Designing a minibinder against a spirochaete 2Fe-2S ferredoxin domain

An arginine on a surface loop marks this site, in a 2Fe-2S ferredoxin-type domain-containing protein from Spirochaetota. Near it lie a short helix and a loop containing glycines and a cysteine. The binder is a 79-residue minibinder that meets this surface with a four-stranded sheet and its N-terminal loop. All structures and outcomes here come from computation, and none has been measured experimentally.

Target sequence: MARARLSYADRPAAEFETSLAMSILVSAGRAGVPLRHDCGGKAQCGTCRVRVISGTISPMADRERARLHAVRAGNDERLACQARAGSDLVLEAVLPLGAAEKNRGPRGGQA

Starting binder sequence: DSFSIDAEEFTAEVEDSKGNTYTAEVAVEYYEEDGEEYEINAYIVANNGRTAEFYVDDDEDDAEAIADKVIAEFAKIIA

Here is the predicted structure of the unmutated complex.
Amino acid sequence: MARARLSYADRPAAEFETSLAMSILVSAGRAGVPLRHDCGGKAQCGTCRVRVISGTISPMADRERARLHAVRAGNDERLACQARAGSDLVLEAVLPLGAAEKNRGPRGGQA
Amino acid sequence: DSFSIDAEEFTAEVEDSKGNTYTAEVAVEYYEEDGEEYEINAYIVANNGRTAEFYVDDDEDDAEAIADKVIAEFAKIIA
């Protein structure tokens, strides 16, 4: 079972288990690891972008590619809502969570 | 407002038109908004490296029924 380490500009890094079929976004959400997804995982916004630092990740489908191009993502970025882990991953969230935005993903669990 | 995404996973065997058998993992992912399931994204990955994804906007089937449909469509692709 693969594991991902996700770092943020404005929060400590977190780790969570991934699977071959489950998206990185859902895997993070199940573990209580926050990640922005303003469109709800529909590949329509790009706020779930992660930068792949290391590891193997699923092939990019046309819908994901088009969205990444539309938001001018770097060549090392993937949409967490579309991408699946092929190995252990080291990832960075492209956008900071921000206080308001971090409550949009998992339940609004302020400390 | 609260907001969550969850998924159900399945394992299946898929056979192509030549009789080759593959093991596949399927995830059916749900988008929830204000406690209501709204959109479904399904993904399948076989041990031969083949993958496919499906968006199901208005399907009322449960996750297992959706997985069965995705598996059937995937079998046509790898045939």

The arginine is target R84, and in the starting model binder E29 and Y43 both touch it. The binder's first strand runs past target M22, L25, V26 and R30, while its fourth reaches target R63 and Q82. Every swap is in the binder, and each variant is made from, and compared with, the best design so far, initially the starting sequence.

Y43W, in the third strand, is predicted to bind worse. The tryptophan rests against target A21 and R84, just as the tyrosine does. Its larger ring may be an awkward fit, but the unchanged contacts do not explain the result.

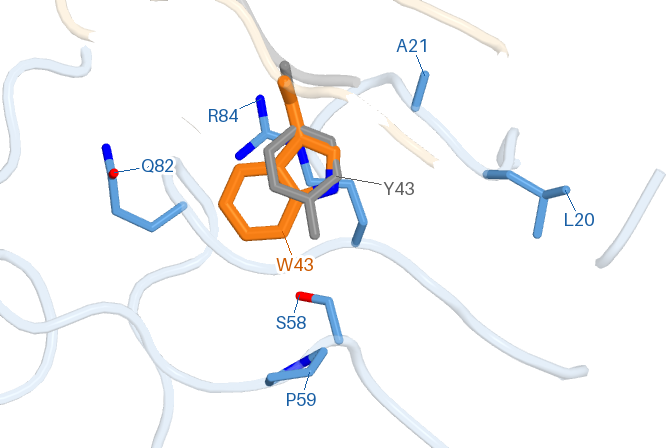
Y43W near target A21 and R84, with the old side chain gray, the new one orange and target residues blue. Each close-up shows one of several predicted models, with close polar atoms joined by dashes; the text follows the consensus of the predictions, so the two can differ.

E9Y, in the first strand, is also predicted to bind worse. The glutamate hydrogen-bonds to target S19 and lies against M22, whereas the tyrosine only grazes A21. Farther off, binder Y31 loses target K42, and binder Y55 loses its hydrogen bond to target Q82. A rigid ring seems a poor substitute for the flexible acid.

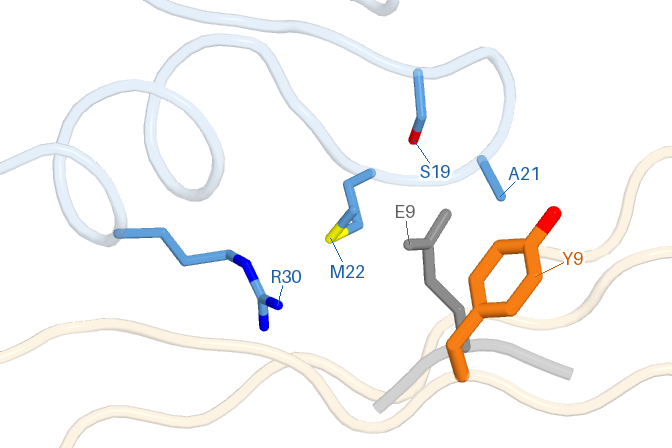
E9Y with target S19, A21, M22 and R30.

E29R, in the second strand, is predicted to bind far worse. The glutamate hydrogen-bonds to the backbone and side chain of target S23, touches V26 and forms a salt bridge with R84. With arginine, the model cannot place the binder reliably. A positive charge facing R84 probably turns attraction into repulsion.

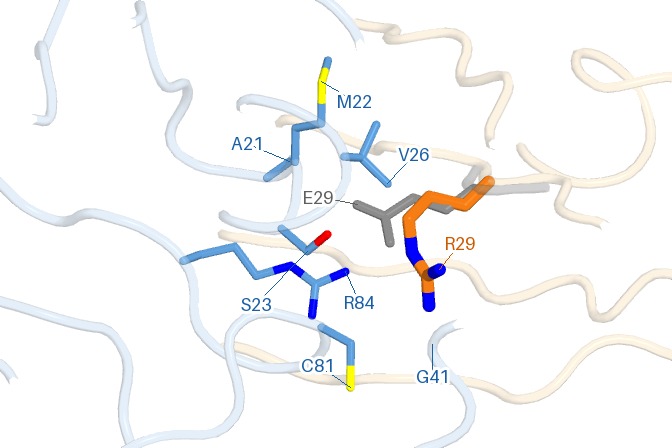
E29R laid onto the earlier design's pose, near target S23, V26 and R84.

With E9D, the binder is predicted to bind worse. Aspartate keeps the charge and the contact with target M22, but not the hydrogen bond to S19, perhaps because it is shorter. Binder E25 picks up target A21, yet binder A7 loses its backbone hydrogen bond to target R30, and binder Y31 leaves target K42.

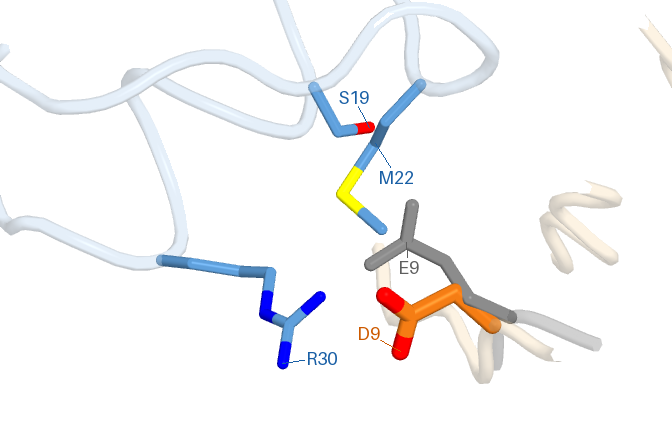
E9D with target S19, M22 and R30.

A7L+E9D is predicted to bind far worse, and no dependable pose emerges. The original alanine sits against target M22, with its backbone bonded to R30. Since E9D alone does less damage, the leucine probably adds to it, perhaps by crowding a spot where the first strand lies close to the target.

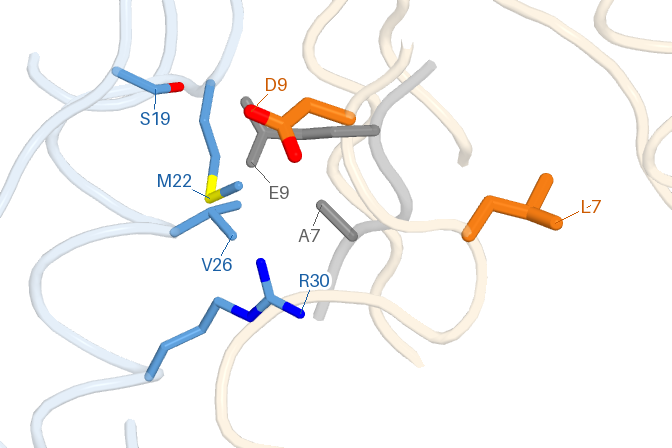
A7L+E9D laid onto the earlier design's pose, near target S19, M22, V26 and R30.

S4N, in the N-terminal loop, is predicted to bind about as well as the starting design. The serine has no lasting contact, and the asparagine merely brushes target H37, so little changes at the interface. The swap is not kept.

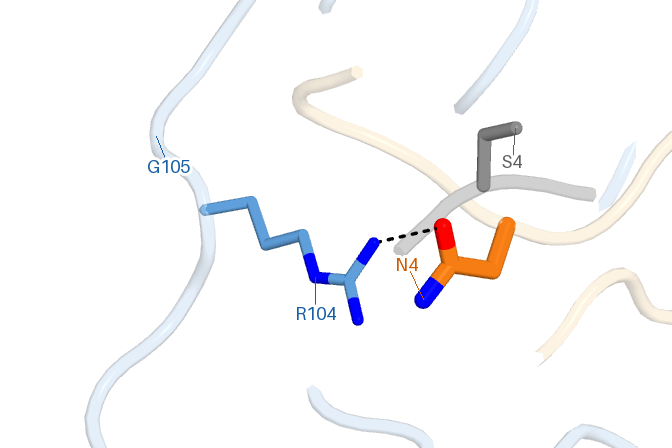
S4N with target R104 and G105.

D6L+V26L likewise leaves predicted binding about the same and is set aside. Binder position 6 gives up its salt bridge to target R30, while binder position 26 skims target A21 with either side chain. Binder N41 gains a hydrogen bond to target R84, and binder A7 loses target M22. The salt bridge may be dispensable, or the changes may offset each other.

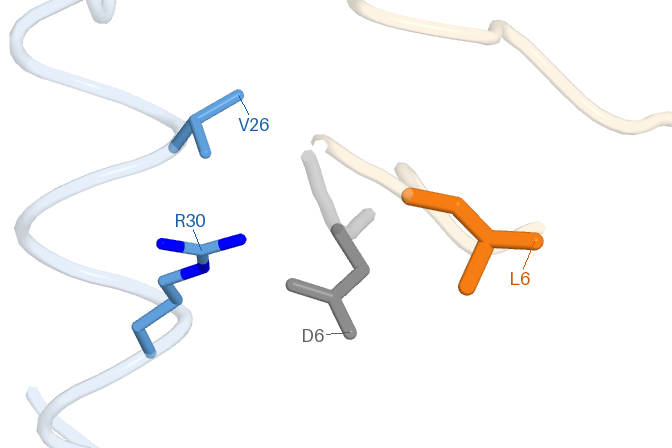
D6L with target V26 and R30.

S4H is predicted to bind better and becomes the best design so far. Like the serine, the histidine has no persistent contact with the target. The gains appear elsewhere: binder I40 meets target G41, and binder D57 forms a salt bridge with target R63. The effect seems indirect, and the contacts do not show how it arises.

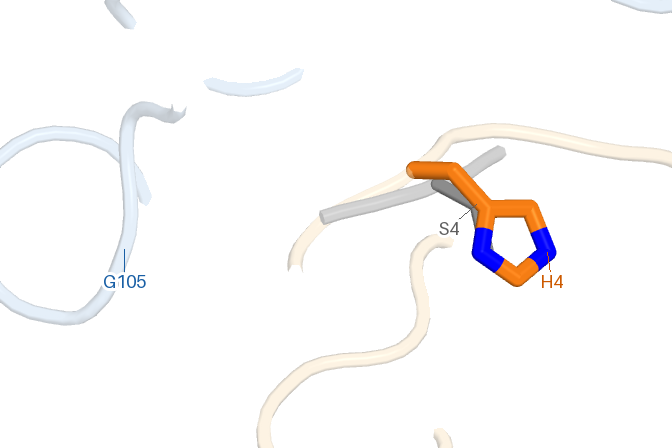
S4H with target G105.

I40V+Y55N, made on the S4H design, is predicted to bind worse. Binder I40 had touched target G41, and binder Y55 had lain against target K42 and R63, hydrogen-bonding to Q82 and the K42 backbone. Neither smaller replacement holds a contact. The binder shifts, separating its D57 from target R63 and its F3 from target G105. Lost reach is a plausible cause, but neither swap can be singled out.

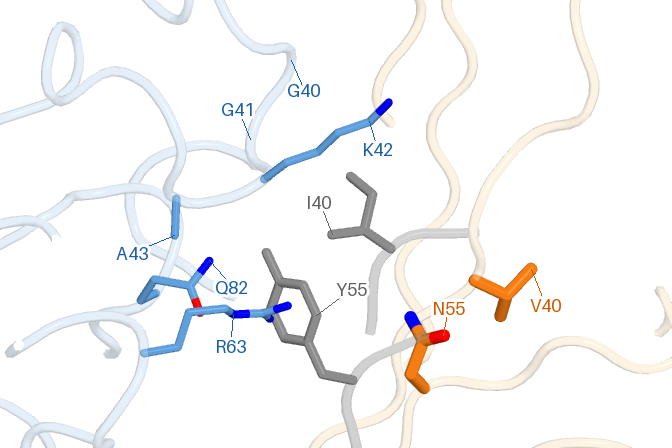
I40V+Y55N with target G41, K42, R63 and Q82.

Y43F is predicted to bind about the same and is not carried forward. The phenylalanine keeps target A21 and R84 and adds S58, although binder F3 loses target G105 and binder E9 loses its hydrogen bond to target S19. This suggests that the ring does the work at position 43 and the hydroxyl contributes little.

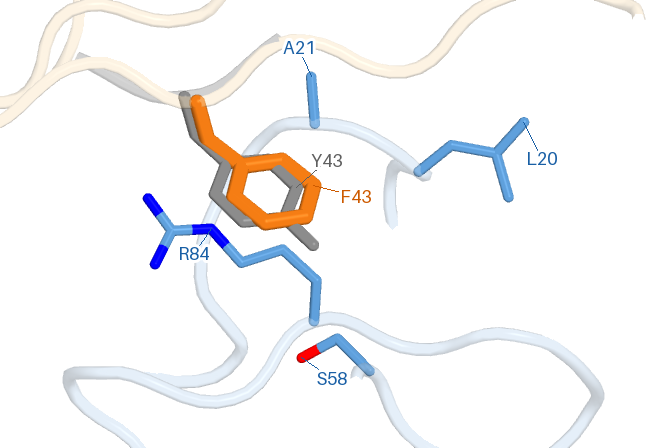
Y43F with target L20, A21, S58 and R84.

E29T is predicted to bind far worse. Threonine still touches target V26, but the hydrogen bonds to S23 and the salt bridge to R84 are gone. In the shifted pose, binder I5 and Y31 gain target H37 and G40, while binder F3, D6 and I40 lose G105, R30 and G41. A short, neutral side chain apparently cannot anchor the sheet here.

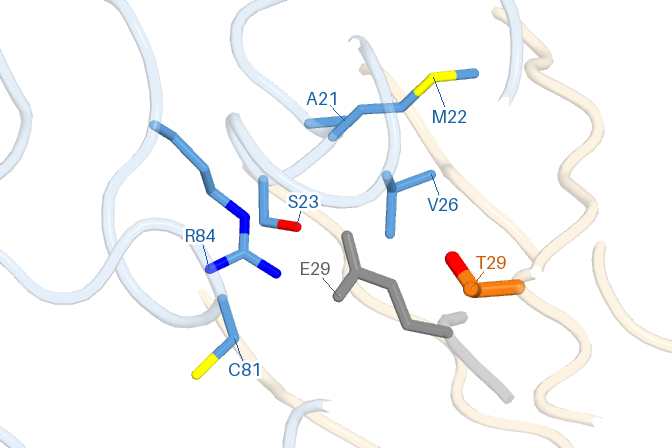
E29T with target S23, V26 and R84.

Although it preserves the charge, E29D is also predicted to bind far worse, and the binder's position becomes uncertain. Aspartate is one methylene shorter than glutamate, so its carboxylate probably cannot reach target S23 and R84 together. Length appears to matter along with charge.

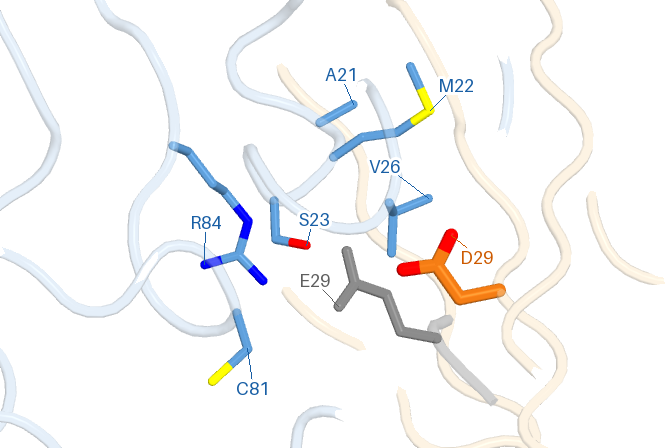
E29D laid onto the earlier design's pose, near target S23, V26 and R84.

F3Y, in the N-terminal loop, is predicted to bind worse. The phenylalanine lies against target H37, G40, R104 and G105. The tyrosine keeps H37 but moves to A28, G29, V33 and P34, hydrogen-bonding to the backbone of V33 and L35. The whole binder shifts, and its I40 and D57 lose target G41 and R63. Satisfying the new hydroxyl may come at the expense of the wider interface.

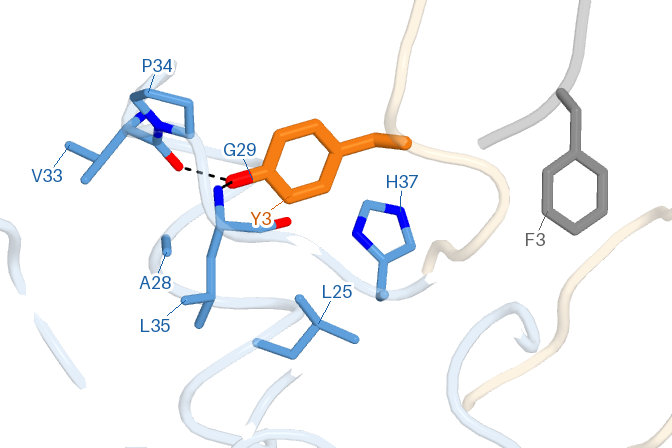
F3Y with the old binder laid onto the new pose, near target G29, V33, L35 and H37.

E29R, now on the S4H design, is again predicted to bind far worse. The model finds no trustworthy arrangement once the glutamate's bonds to target S23 and R84 are removed. Whatever H4 contributes does not seem to make up for them.

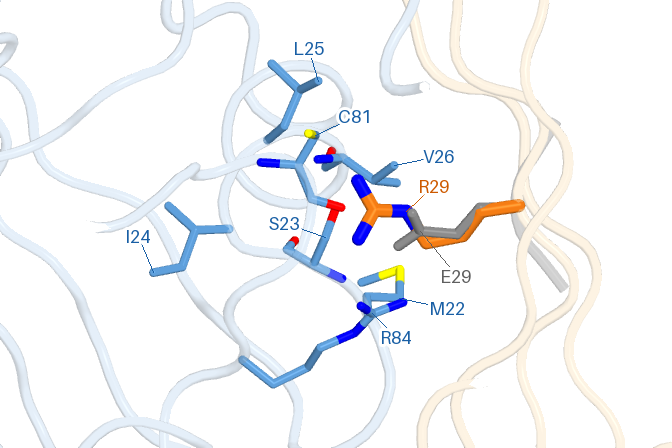
E29R laid onto the earlier design's pose, near target S23, L25, V26 and R84.

Y43W is predicted to bind worse on this background too. The tryptophan keeps target A21 and R84 and adds Q82, but the binder moves. Its D6, Y31 and I40 gain contacts with target R30, G40 and K42, while its F3, E9 and A27 lose contacts with target G105, S19 and A21. Together with Y43F, this suggests room for a single ring but not comfortably for a fused pair.

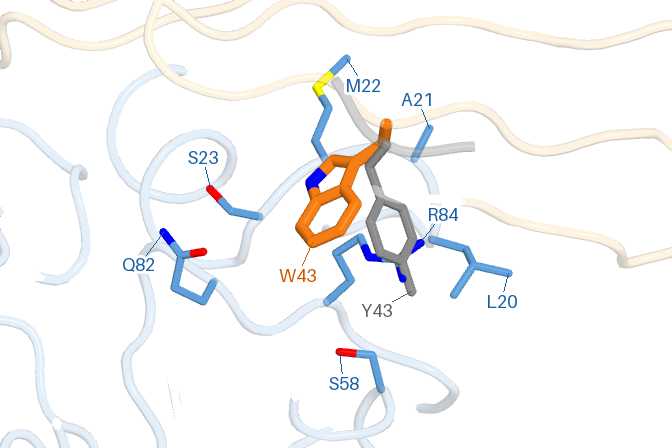
Y43W with target A21, Q82 and R84.

I40T, in the third strand, is predicted to bind better and joins S4H in the best design so far. The isoleucine touches target G41, and the threonine touches both G41 and K42. Binder I5 and Y31 gain target H37 and G40, although binder E9 lets go of target S19 and M22. A small polar side chain may suit the exposed backbone and lysine of this target loop.

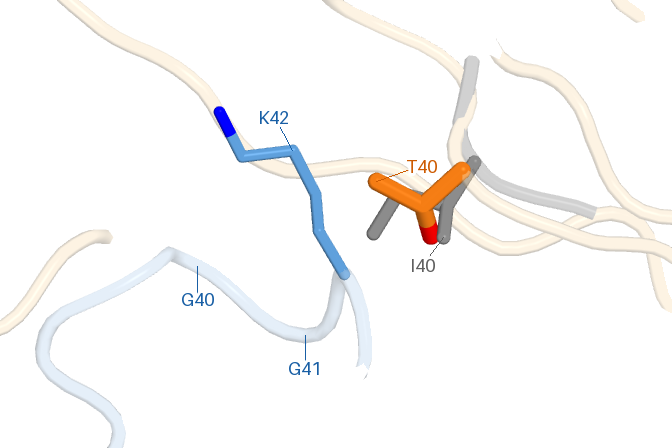
I40T with target G40, G41 and K42.

T51E, in the fourth strand, is predicted to bind worse than the S4H+I40T design. The threonine has no stable contact, and the glutamate comes only fleetingly close to target P59. The new charge finds no partner, but the contacts offer no clear explanation.

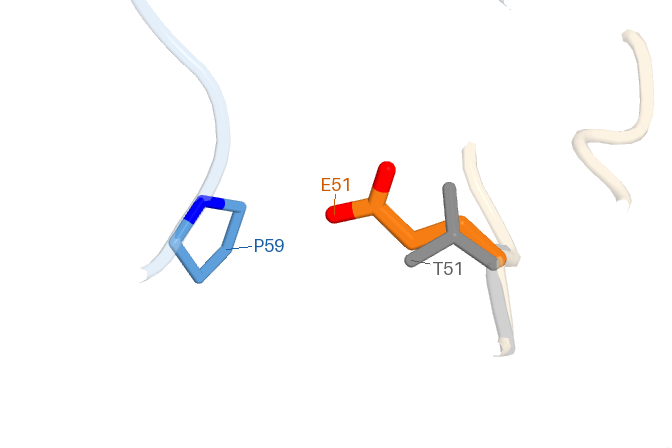
T51E with target P59.

Y31L, in the second strand, is predicted to bind far worse. The tyrosine covers target G40 and K42, whereas the leucine meets G41 and K42 in a displaced pose. Binder E9 regains target S19 and M22, and binder E33 pairs with target K42. However, binder T40 loses the glycine loop, and binder N41 loses its hydrogen bond to target R84. A flat ring probably lies against glycine backbone better than a branched side chain does.

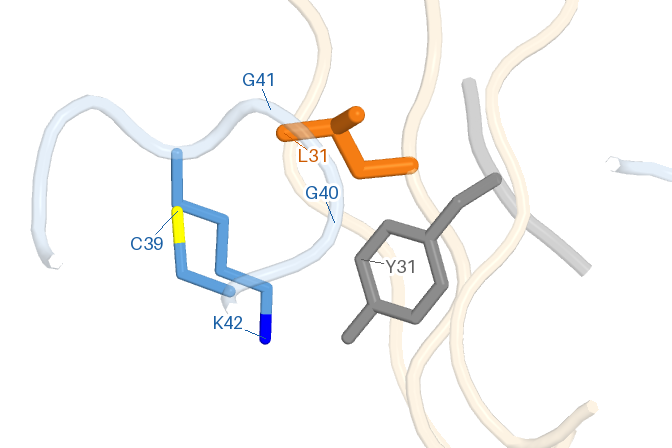
Y31L with target C39, G40, G41 and K42.

F3P+E53Q is predicted to bind better, and both swaps are kept. The proline retains the phenylalanine's backbone hydrogen bond to target H37 and its contacts with H37 and G40, giving up D38. At binder position 53, the glutamate touches target A61, whereas the glutamine hydrogen-bonds to the backbone and side chain of Q82. Binder S2 and Y55 gain hydrogen bonds to the backbone of target H37 and E64, and binder Y43 reaches target S58. Proline may stiffen the loop, and glutamine's amide can donate hydrogen bonds as well as accept them, but neither swap is tested alone.

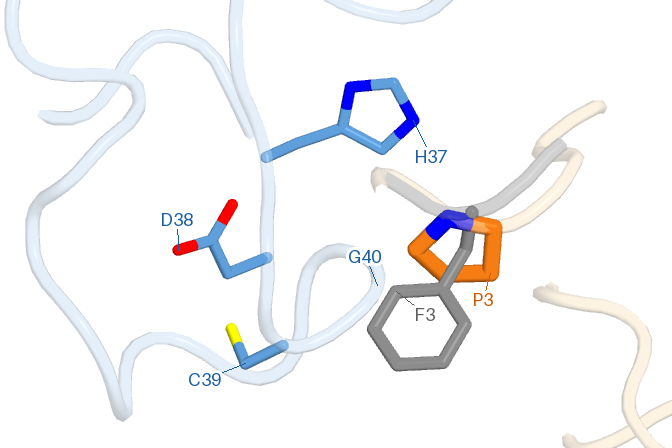
F3P with target H37, D38, C39 and G40.

The best design overall is F3P+S4H+I40T+E53Q. It is predicted to bind far better than the starting design, and its interface is modelled with confidence.

Final binder sequence: DSPHIDAEEFTAEVEDSKGNTYTAEVAVEYYEEDGEEYETNAYIVANNGRTAQFYVDDDEDDAEAIADKVIAEFAKIIA

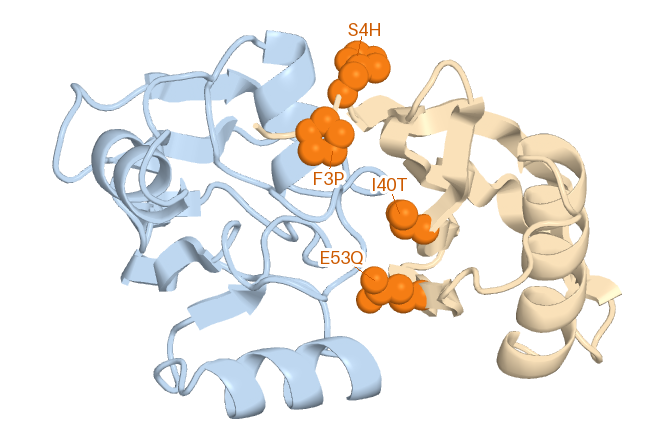
The whole final complex, with the target pale blue, the binder pale orange and the side chains that differ from the start as orange spheres.

Against this target, the predictions favor a glutamate at binder position 29, with the length and charge to join target S23 and R84. They favor an aromatic ring at binder position 31 over target G40 and K42, and tyrosine or phenylalanine at binder position 43 against target A21 and R84. Along the first strand, they favor a small residue at position 7 beside target M22 and a glutamate at position 9, which pairs with target R30 in the final model. Binder I5, A27 and V45 cover the nonpolar surface from target L20 to V26, though they are never varied.

Around this core, the predictions favor threonine at binder position 40 by the glycine loop and, for unclear reasons, histidine at position 4. Proline at binder position 3 beside target H37 and glutamine at 53 facing target Q82 are supported only as a pair. Binder Y55 and D57 hold target R63 in the final model. The predictions argue against arginine, threonine or aspartate at binder position 29, leucine at 31, tryptophan at 43, tyrosine at 3, tyrosine or aspartate at 9, glutamate at 51, and shrinking positions 40 and 55 together.